# Substitutions in a minibinder against MraZ

The target is the division/cell wall cluster transcriptional repressor MraZ from Erythrobacteraceae.

Target sequence: MSQRPTGFGGQGFSLRGEKDRFVLPPKLRNRIFEATGERTLCIGQHSKWPCLTGFGLDRQEQFDTILDREQRIATELGNQFDRDEMMLNLWDFEEVPFDKSGRFVLPDTVVGMFDVAGEIYFQGVGEFITMWNPQVLLAQEGPNFRGPQAKCRSEMAKAEAKRK

Starting binder: GRRRRLRRRILQRRVRRFAPKVIRFLRRQLRRARRLTREELLALFKYARRFFDRNASLLSREQRRQFWRILRRFMRAIRRARR

A model of the two together, with the target as the first chain:
Amino acid sequence: MSQRPTGFGGQGFSLRGEKDRFVLPPKLRNRIFEATGERTLCIGQHSKWPCLTGFGLDRQEQFDTILDREQRIATELGNQFDRDEMMLNLWDFEEVPFDKSGRFVLPDTVVGMFDVAGEIYFQGVGEFITMWNPQVLLAQEGPNFRGPQAKCRSEMAKAEAKRK
Amino acid sequence: GRRRRLRRRILQRRVRRFAPKVIRFLRRQLRRARRLTREELLALFKYARRFFDRNASLLSREQRRQFWRILRRFMRAIRRARR
């Protein structure tokens, strides 16, 4: 029995192009279209990191499961958990269309808050895509960031070389 | 109009919820500023400055004060790095 796409894997780097468009990397945009039949990138905030999240419309079906898990973790740690507030946070995303080539425009409500240099590094992390200002990603500490940071540096170098 | 006020409230909520993550991140960078190059410090200062400039009217009074302090600390760290 075939398995549904298991999660967001892959990465890529995008510079702001013509008409203020960015490009969602192929592996990531294909995953969204395969799971949903729609070319819609949902953009929200990461719960902990100073980055955006990207995901497909299908993730909405998982919101209750996500909060059940988070509530159990909070209970085990003796922490407060406001389920209503967390659900509002999960629903707080923009639906952004992208074309067959992956081109999309960041909405003004997202651009002013997150895009500071006209560059986005995308990293799939299973449940969703993380979308980073590269300087913020490169400054993250911890071993889990070493791989993404190395790839981000490599992609930035390739982009700089192409400008010449 | 009513739509403009609703959109402003949504944007304000989003900015105020995101800002603590940015503040925490910037404070961590300042705690290790001596291990950062001048170029890295400048990049982080520019990030912090652009975020503040674009969003200041949407931040709470406390968040604005935190950003002013962070920006001053970055300026001091950058000056020290030129020694």

All structures, and every gain, loss or lack of change in binding, are computed rather than measured.

## 1. L11->R/D53->S/S57->D

The starting binder serves as the first reference. Its L11, in helix 1, rests against target T109, while D53 and S57 in helix 2 make no lasting target contact. Predicted binding is much weaker for this mutant. R11 reaches target D108 as well as T109, but binder R14 stops packing against D92. These small shifts hardly explain the loss, and no single substitution can be blamed.

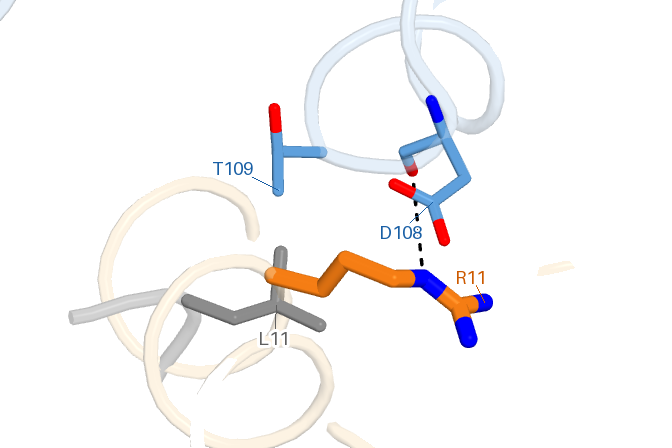
L11->R beside target D108 and T109, with the old side chain gray, the new one orange and target residues blue. In every panel, a dashed line is a polar contact in that particular model; only those that persist from model to model count as bonds in the text.

## 2. V15->G

Binder V15, in helix 1, packs against target M113. Glycine here is expected to reduce affinity sharply, and no reliable pose emerges. Removing the side chain probably uncovers the methionine and makes the helix less stable.

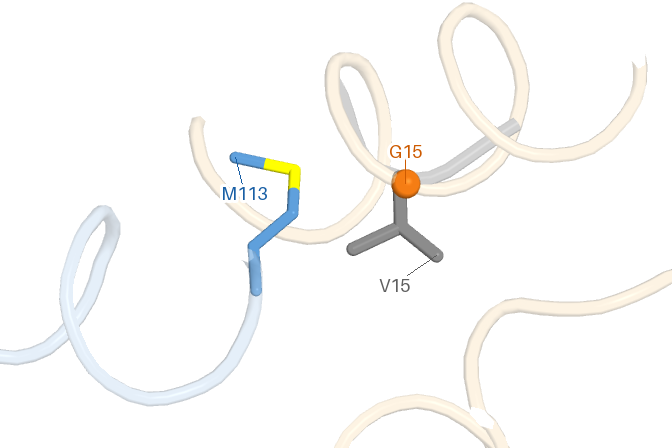
V15->G near target M113, with the mutant laid onto the reference pose.

## 3. R35->Y

Late in helix 1, binder R35 forms a salt bridge with target E141. Predicted binding is essentially unchanged. Y35 finds no stable partner, so the bridge seems dispensable, perhaps because binder R32 also pairs with E141.

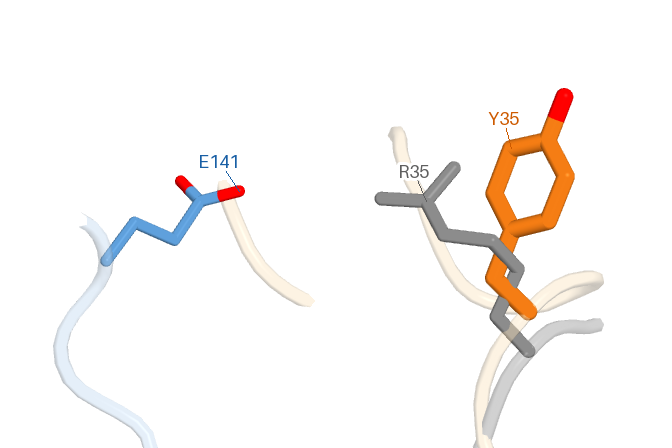
R35->Y near target E141.

## 4. R14->L

Binder R14, in helix 1, forms salt bridges with target D92 and E94, packs against them and M113, and hydrogen-bonds to T109 and, through backbone, to Q45. The substitution is expected to reduce affinity greatly. L14 keeps only the backbone bond and some packing on T109. A short, neutral side chain cannot pair with the carboxylates, which likely accounts for the loss.

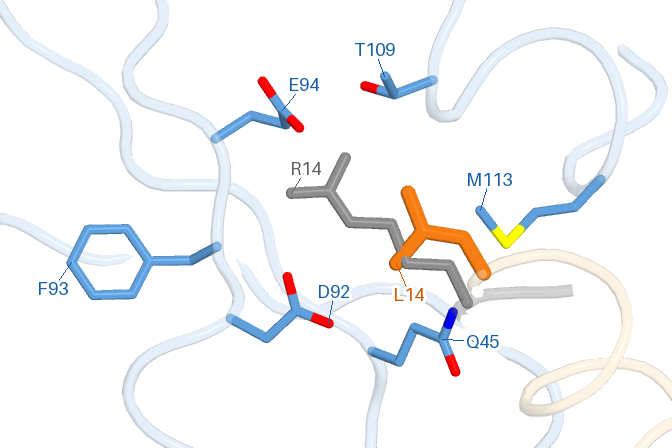
R14->L among target Q45, D92, E94, T109 and M113.

## 5. L11->H

This mutant changes only binder L11, which lies against target T109. Predicted binding stays about level. H11 preserves the packing and adds a hydrogen bond to the T109 backbone, whose benefit may be offset by the cost of displacing water.

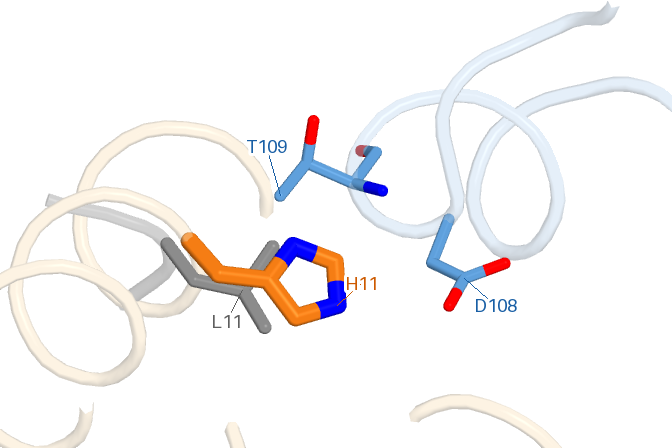
L11->H beside target D108 and T109.

## 6. L11->Y/Q29->R/N55->L

Besides the contact of L11 with target T109, binder Q29 (helix 1) and N55 (helix 2) hydrogen-bond to the backbone of target A139 and G112, respectively. Together the substitutions give far weaker predicted binding, with no dependable pose. Leucine cannot supply the asparagine's hydrogen bond, and the other replacements are bulkier, but their effects cannot be separated.

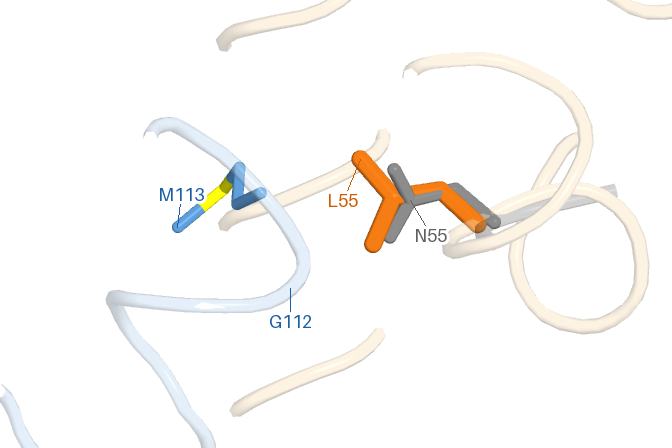
N55->L near target G112 and M113, with the mutant laid onto the reference pose.

## 7. F18->Y/K21->N/Q29->N

In helix 1, binder F18 packs against target Q45, P50, C51 and M113. Binder K21 lies along target K48, W49 and P50, hydrogen-bonding to Q45 and the H46 backbone, while Q29 bonds to the A139 backbone. The combination is expected to enhance affinity and becomes the reference.

Y18 retains most of the packing and adds hydrogen bonds to the backbone of target P50 and C51. N21 bonds to the backbone of H46 and W49, binder R17 takes over the bond to Q45, and N29 still holds A139. The target's loop seems to suit neutral polar groups that satisfy its backbone, and removing a positive charge beside target K48 may help. No substitution can be credited individually.

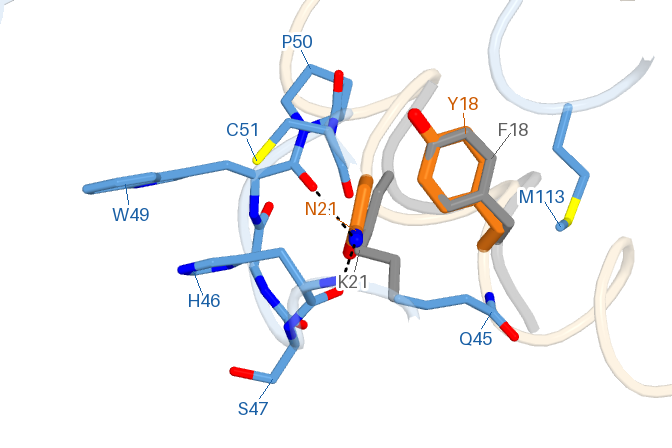
F18->Y and K21->N against target Q45 to C51 and M113.

## 8. R7->H/R14->K/N55->P

In the new reference, binder R7 (helix 1) pairs with target D108, R14 bridges D92 and E94, and N55 only grazes G112 and M113. Predicted binding is far weaker, and the mutant cannot be placed reliably. Any of the changes could contribute: histidine is mostly uncharged, lysine lacks arginine's broad hydrogen-bonding group, and proline may distort helix 2.

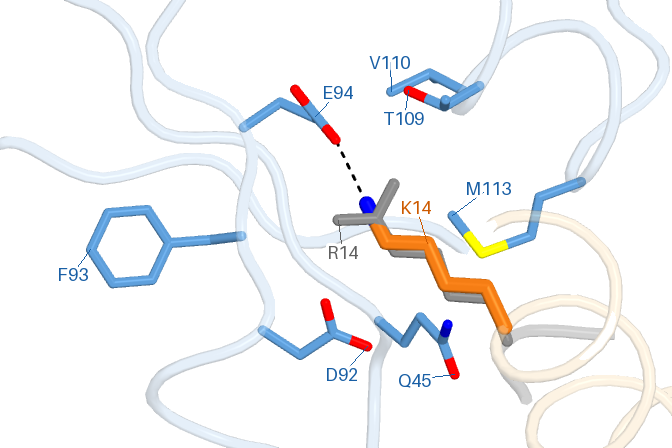
R14->K among target Q45, D92, E94, T109 and M113.

## 9. F25->Y/R32->Q/F51->H

In helix 1, binder F25 packs against target P50, V136, A139 and Q140, and R32 touches E141 and bonds to the A139 backbone. F51, in helix 2, rests on target M113. This mutant is expected to reduce affinity. Y25 and H51 keep their packing and add hydrogen bonds to the backbone of V136 and M113, respectively. However, Q32 loses the A139 bond, and binder R13 and R17 lose links to target D92 and N89. These losses, or the cost of placing polar groups on nonpolar surface, may outweigh the new bonds.

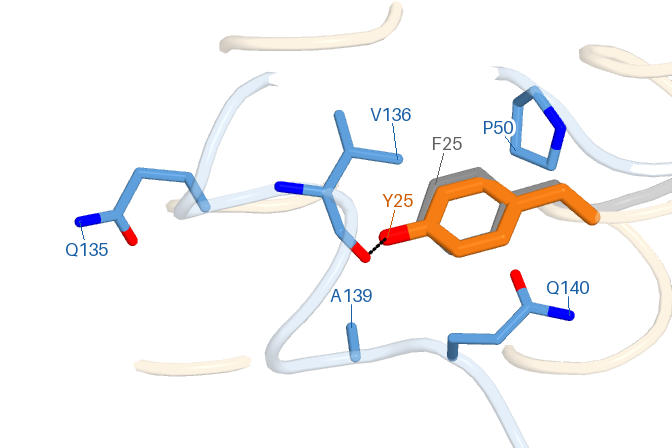
F25->Y against target P50, V136, A139 and Q140.

## 10. L11->Q

Binder L11 still packs against target T109 in the reference. With glutamine, predicted affinity hardly moves. Like histidine, Q11 keeps the packing and bonds to the T109 backbone, suggesting that this position need not be hydrophobic.

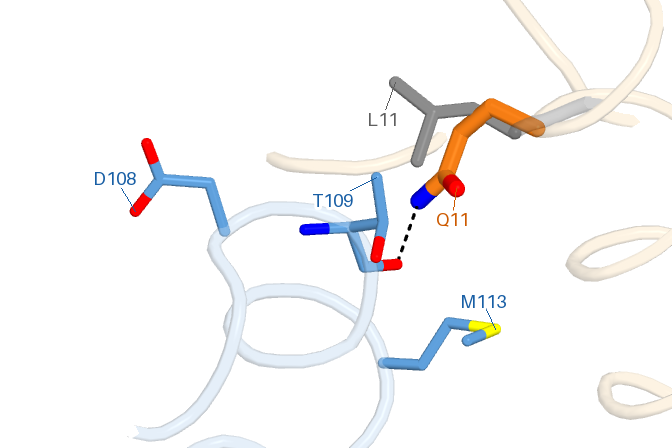
L11->Q near target D108, T109 and M113.

## 11. F25->V/L44->V/R50->F

Binder F25 spans target P50, V136, A139 and Q140. In helix 2, L44 brushes target A139 and R50 forms a salt bridge with D115. Predicted binding is comparable to that of the reference. V25 reaches only P50 and A139, and V44 remains marginal. F50 trades the bridge for packing on target G112 and V116, while binder Y47 gains contacts with M113 and V116. Gains along helix 2 may compensate for the losses.

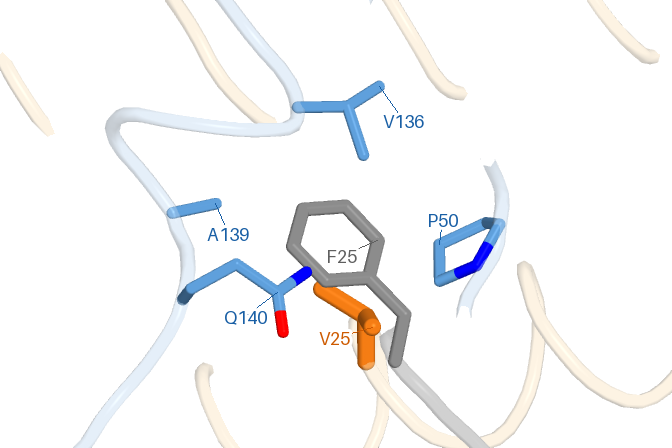
F25->V against target P50, V136, A139 and Q140.

## 12. F25->Y/N29->Y/A43->T

Binder F25 sits between target P50 and the helix bearing V136 and A139. N29 bonds to the A139 backbone, and A43 in helix 2 lightly touches target Q135. A large drop in affinity is predicted, and no convincing pose is found. Since Y25 still docks in mutant 9, crowding by Y29 or T43 is plausible, though unproven.

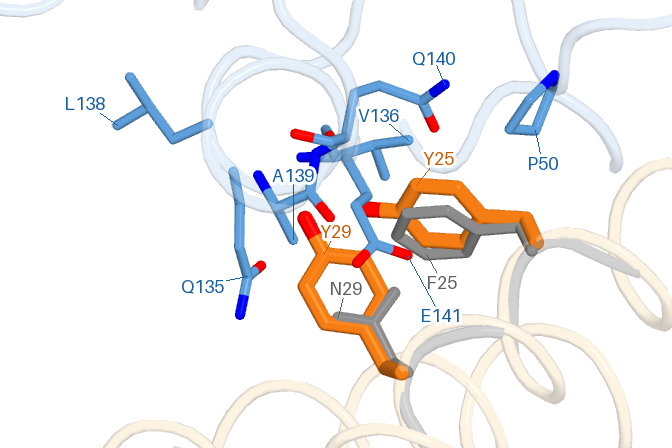
F25->Y and N29->Y near target P50 and Q135 to E141, with the mutant laid onto the reference pose.

## 13. Y47->Q

Binder Y47, in helix 2, packs against target D115 and V136. Predicted binding becomes much weaker. The binder adopts a different pose, with Q47 bonded to the backbone of target Q60. The aromatic ring probably helps seat helix 2 at the original site in a way that flexible glutamine cannot.

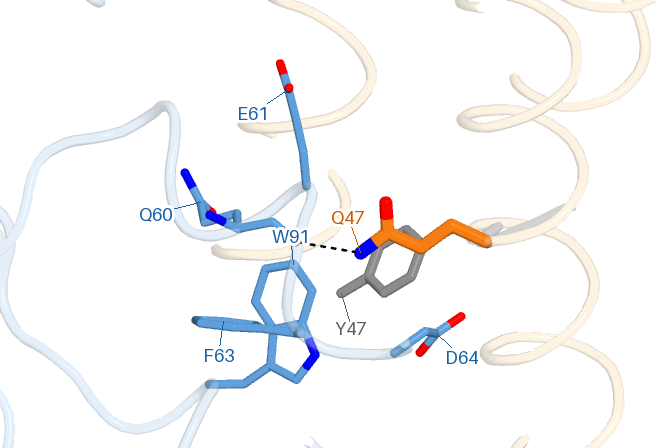
Y47->Q near target Q60, E61, F63, D64 and W91, with the reference binder laid onto the new pose.

## 14. F25->P

Here binder F25, which covers target P50, V136, A139 and Q140, is replaced alone. Proline is expected to reduce affinity severely. P25 touches only P50. Farther along the helix, binder R32 exchanges its A139 bond for a bridge to target E141, and R35 loses its own bridge. Because valine is tolerated in mutant 11, albeit with other changes, helix distortion probably adds to the cost of lost packing.

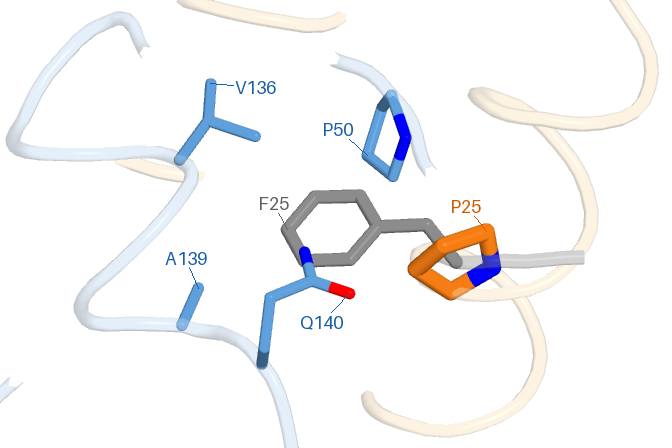
F25->P near target P50, V136, A139 and Q140.

## 15. L36->K

Binder L36 lies in the loop after helix 1 and has no persistent target contact. Predicted binding is stronger with lysine, and this mutant becomes the reference. K36 forms a salt bridge with target E141, although binder R35 gives up its bridge and R32 its A139 bond. The loop may offer a better approach to the glutamate, but this exchange of contacts only partly explains the gain.

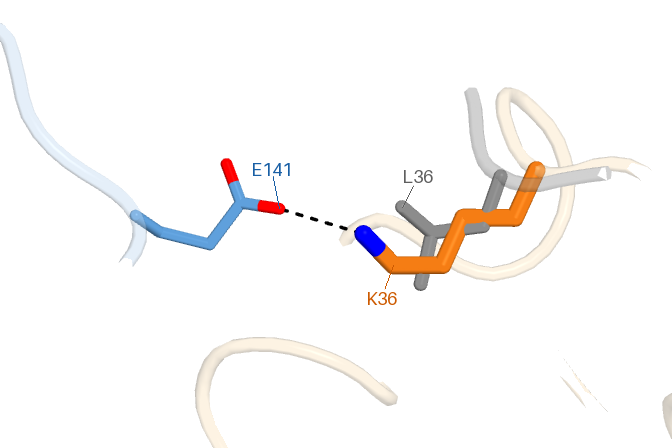
L36->K beside target E141.

## What MraZ wants from a binder

The best design carries F18->Y/K21->N/Q29->N/L36->K. It has a confidently modelled interface and stronger predicted binding than the starting binder.

Final sequence: GRRRRLRRRILQRRVRRYAPNVIRFLRRNLRRARRKTREELLALFKYARRFFDRNASLLSREQRRQFWRILRRFMRAIRRARR

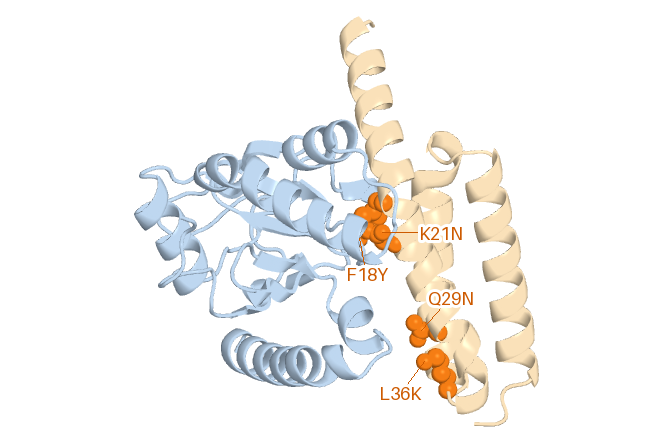
The final complex, with the target pale blue, the binder pale orange and side chains that differ from the start as orange spheres.

The predictions favor positive side chains facing the target's acidic residues: above all binder R14 at D92 and E94, flanked by R13 and R17, and K36 at E141. They also favor binder Y18, N21 and N29, supported only as a set, which hydrogen-bond to target backbone around P50 and at A139. Packing matters too, with binder V15 near target M113, aromatic Y47 against V136, and a nonpolar residue at position 25 against P50 and A139.

Binder position 11 accepts histidine or glutamine, and position 35 accepts tyrosine, without predicted gain. The changes to avoid are neutralizing R14, placing glycine at 15 or proline at 25, and replacing the ring at 47 with glutamine. An added hydrogen bond does not by itself ensure stronger predicted binding.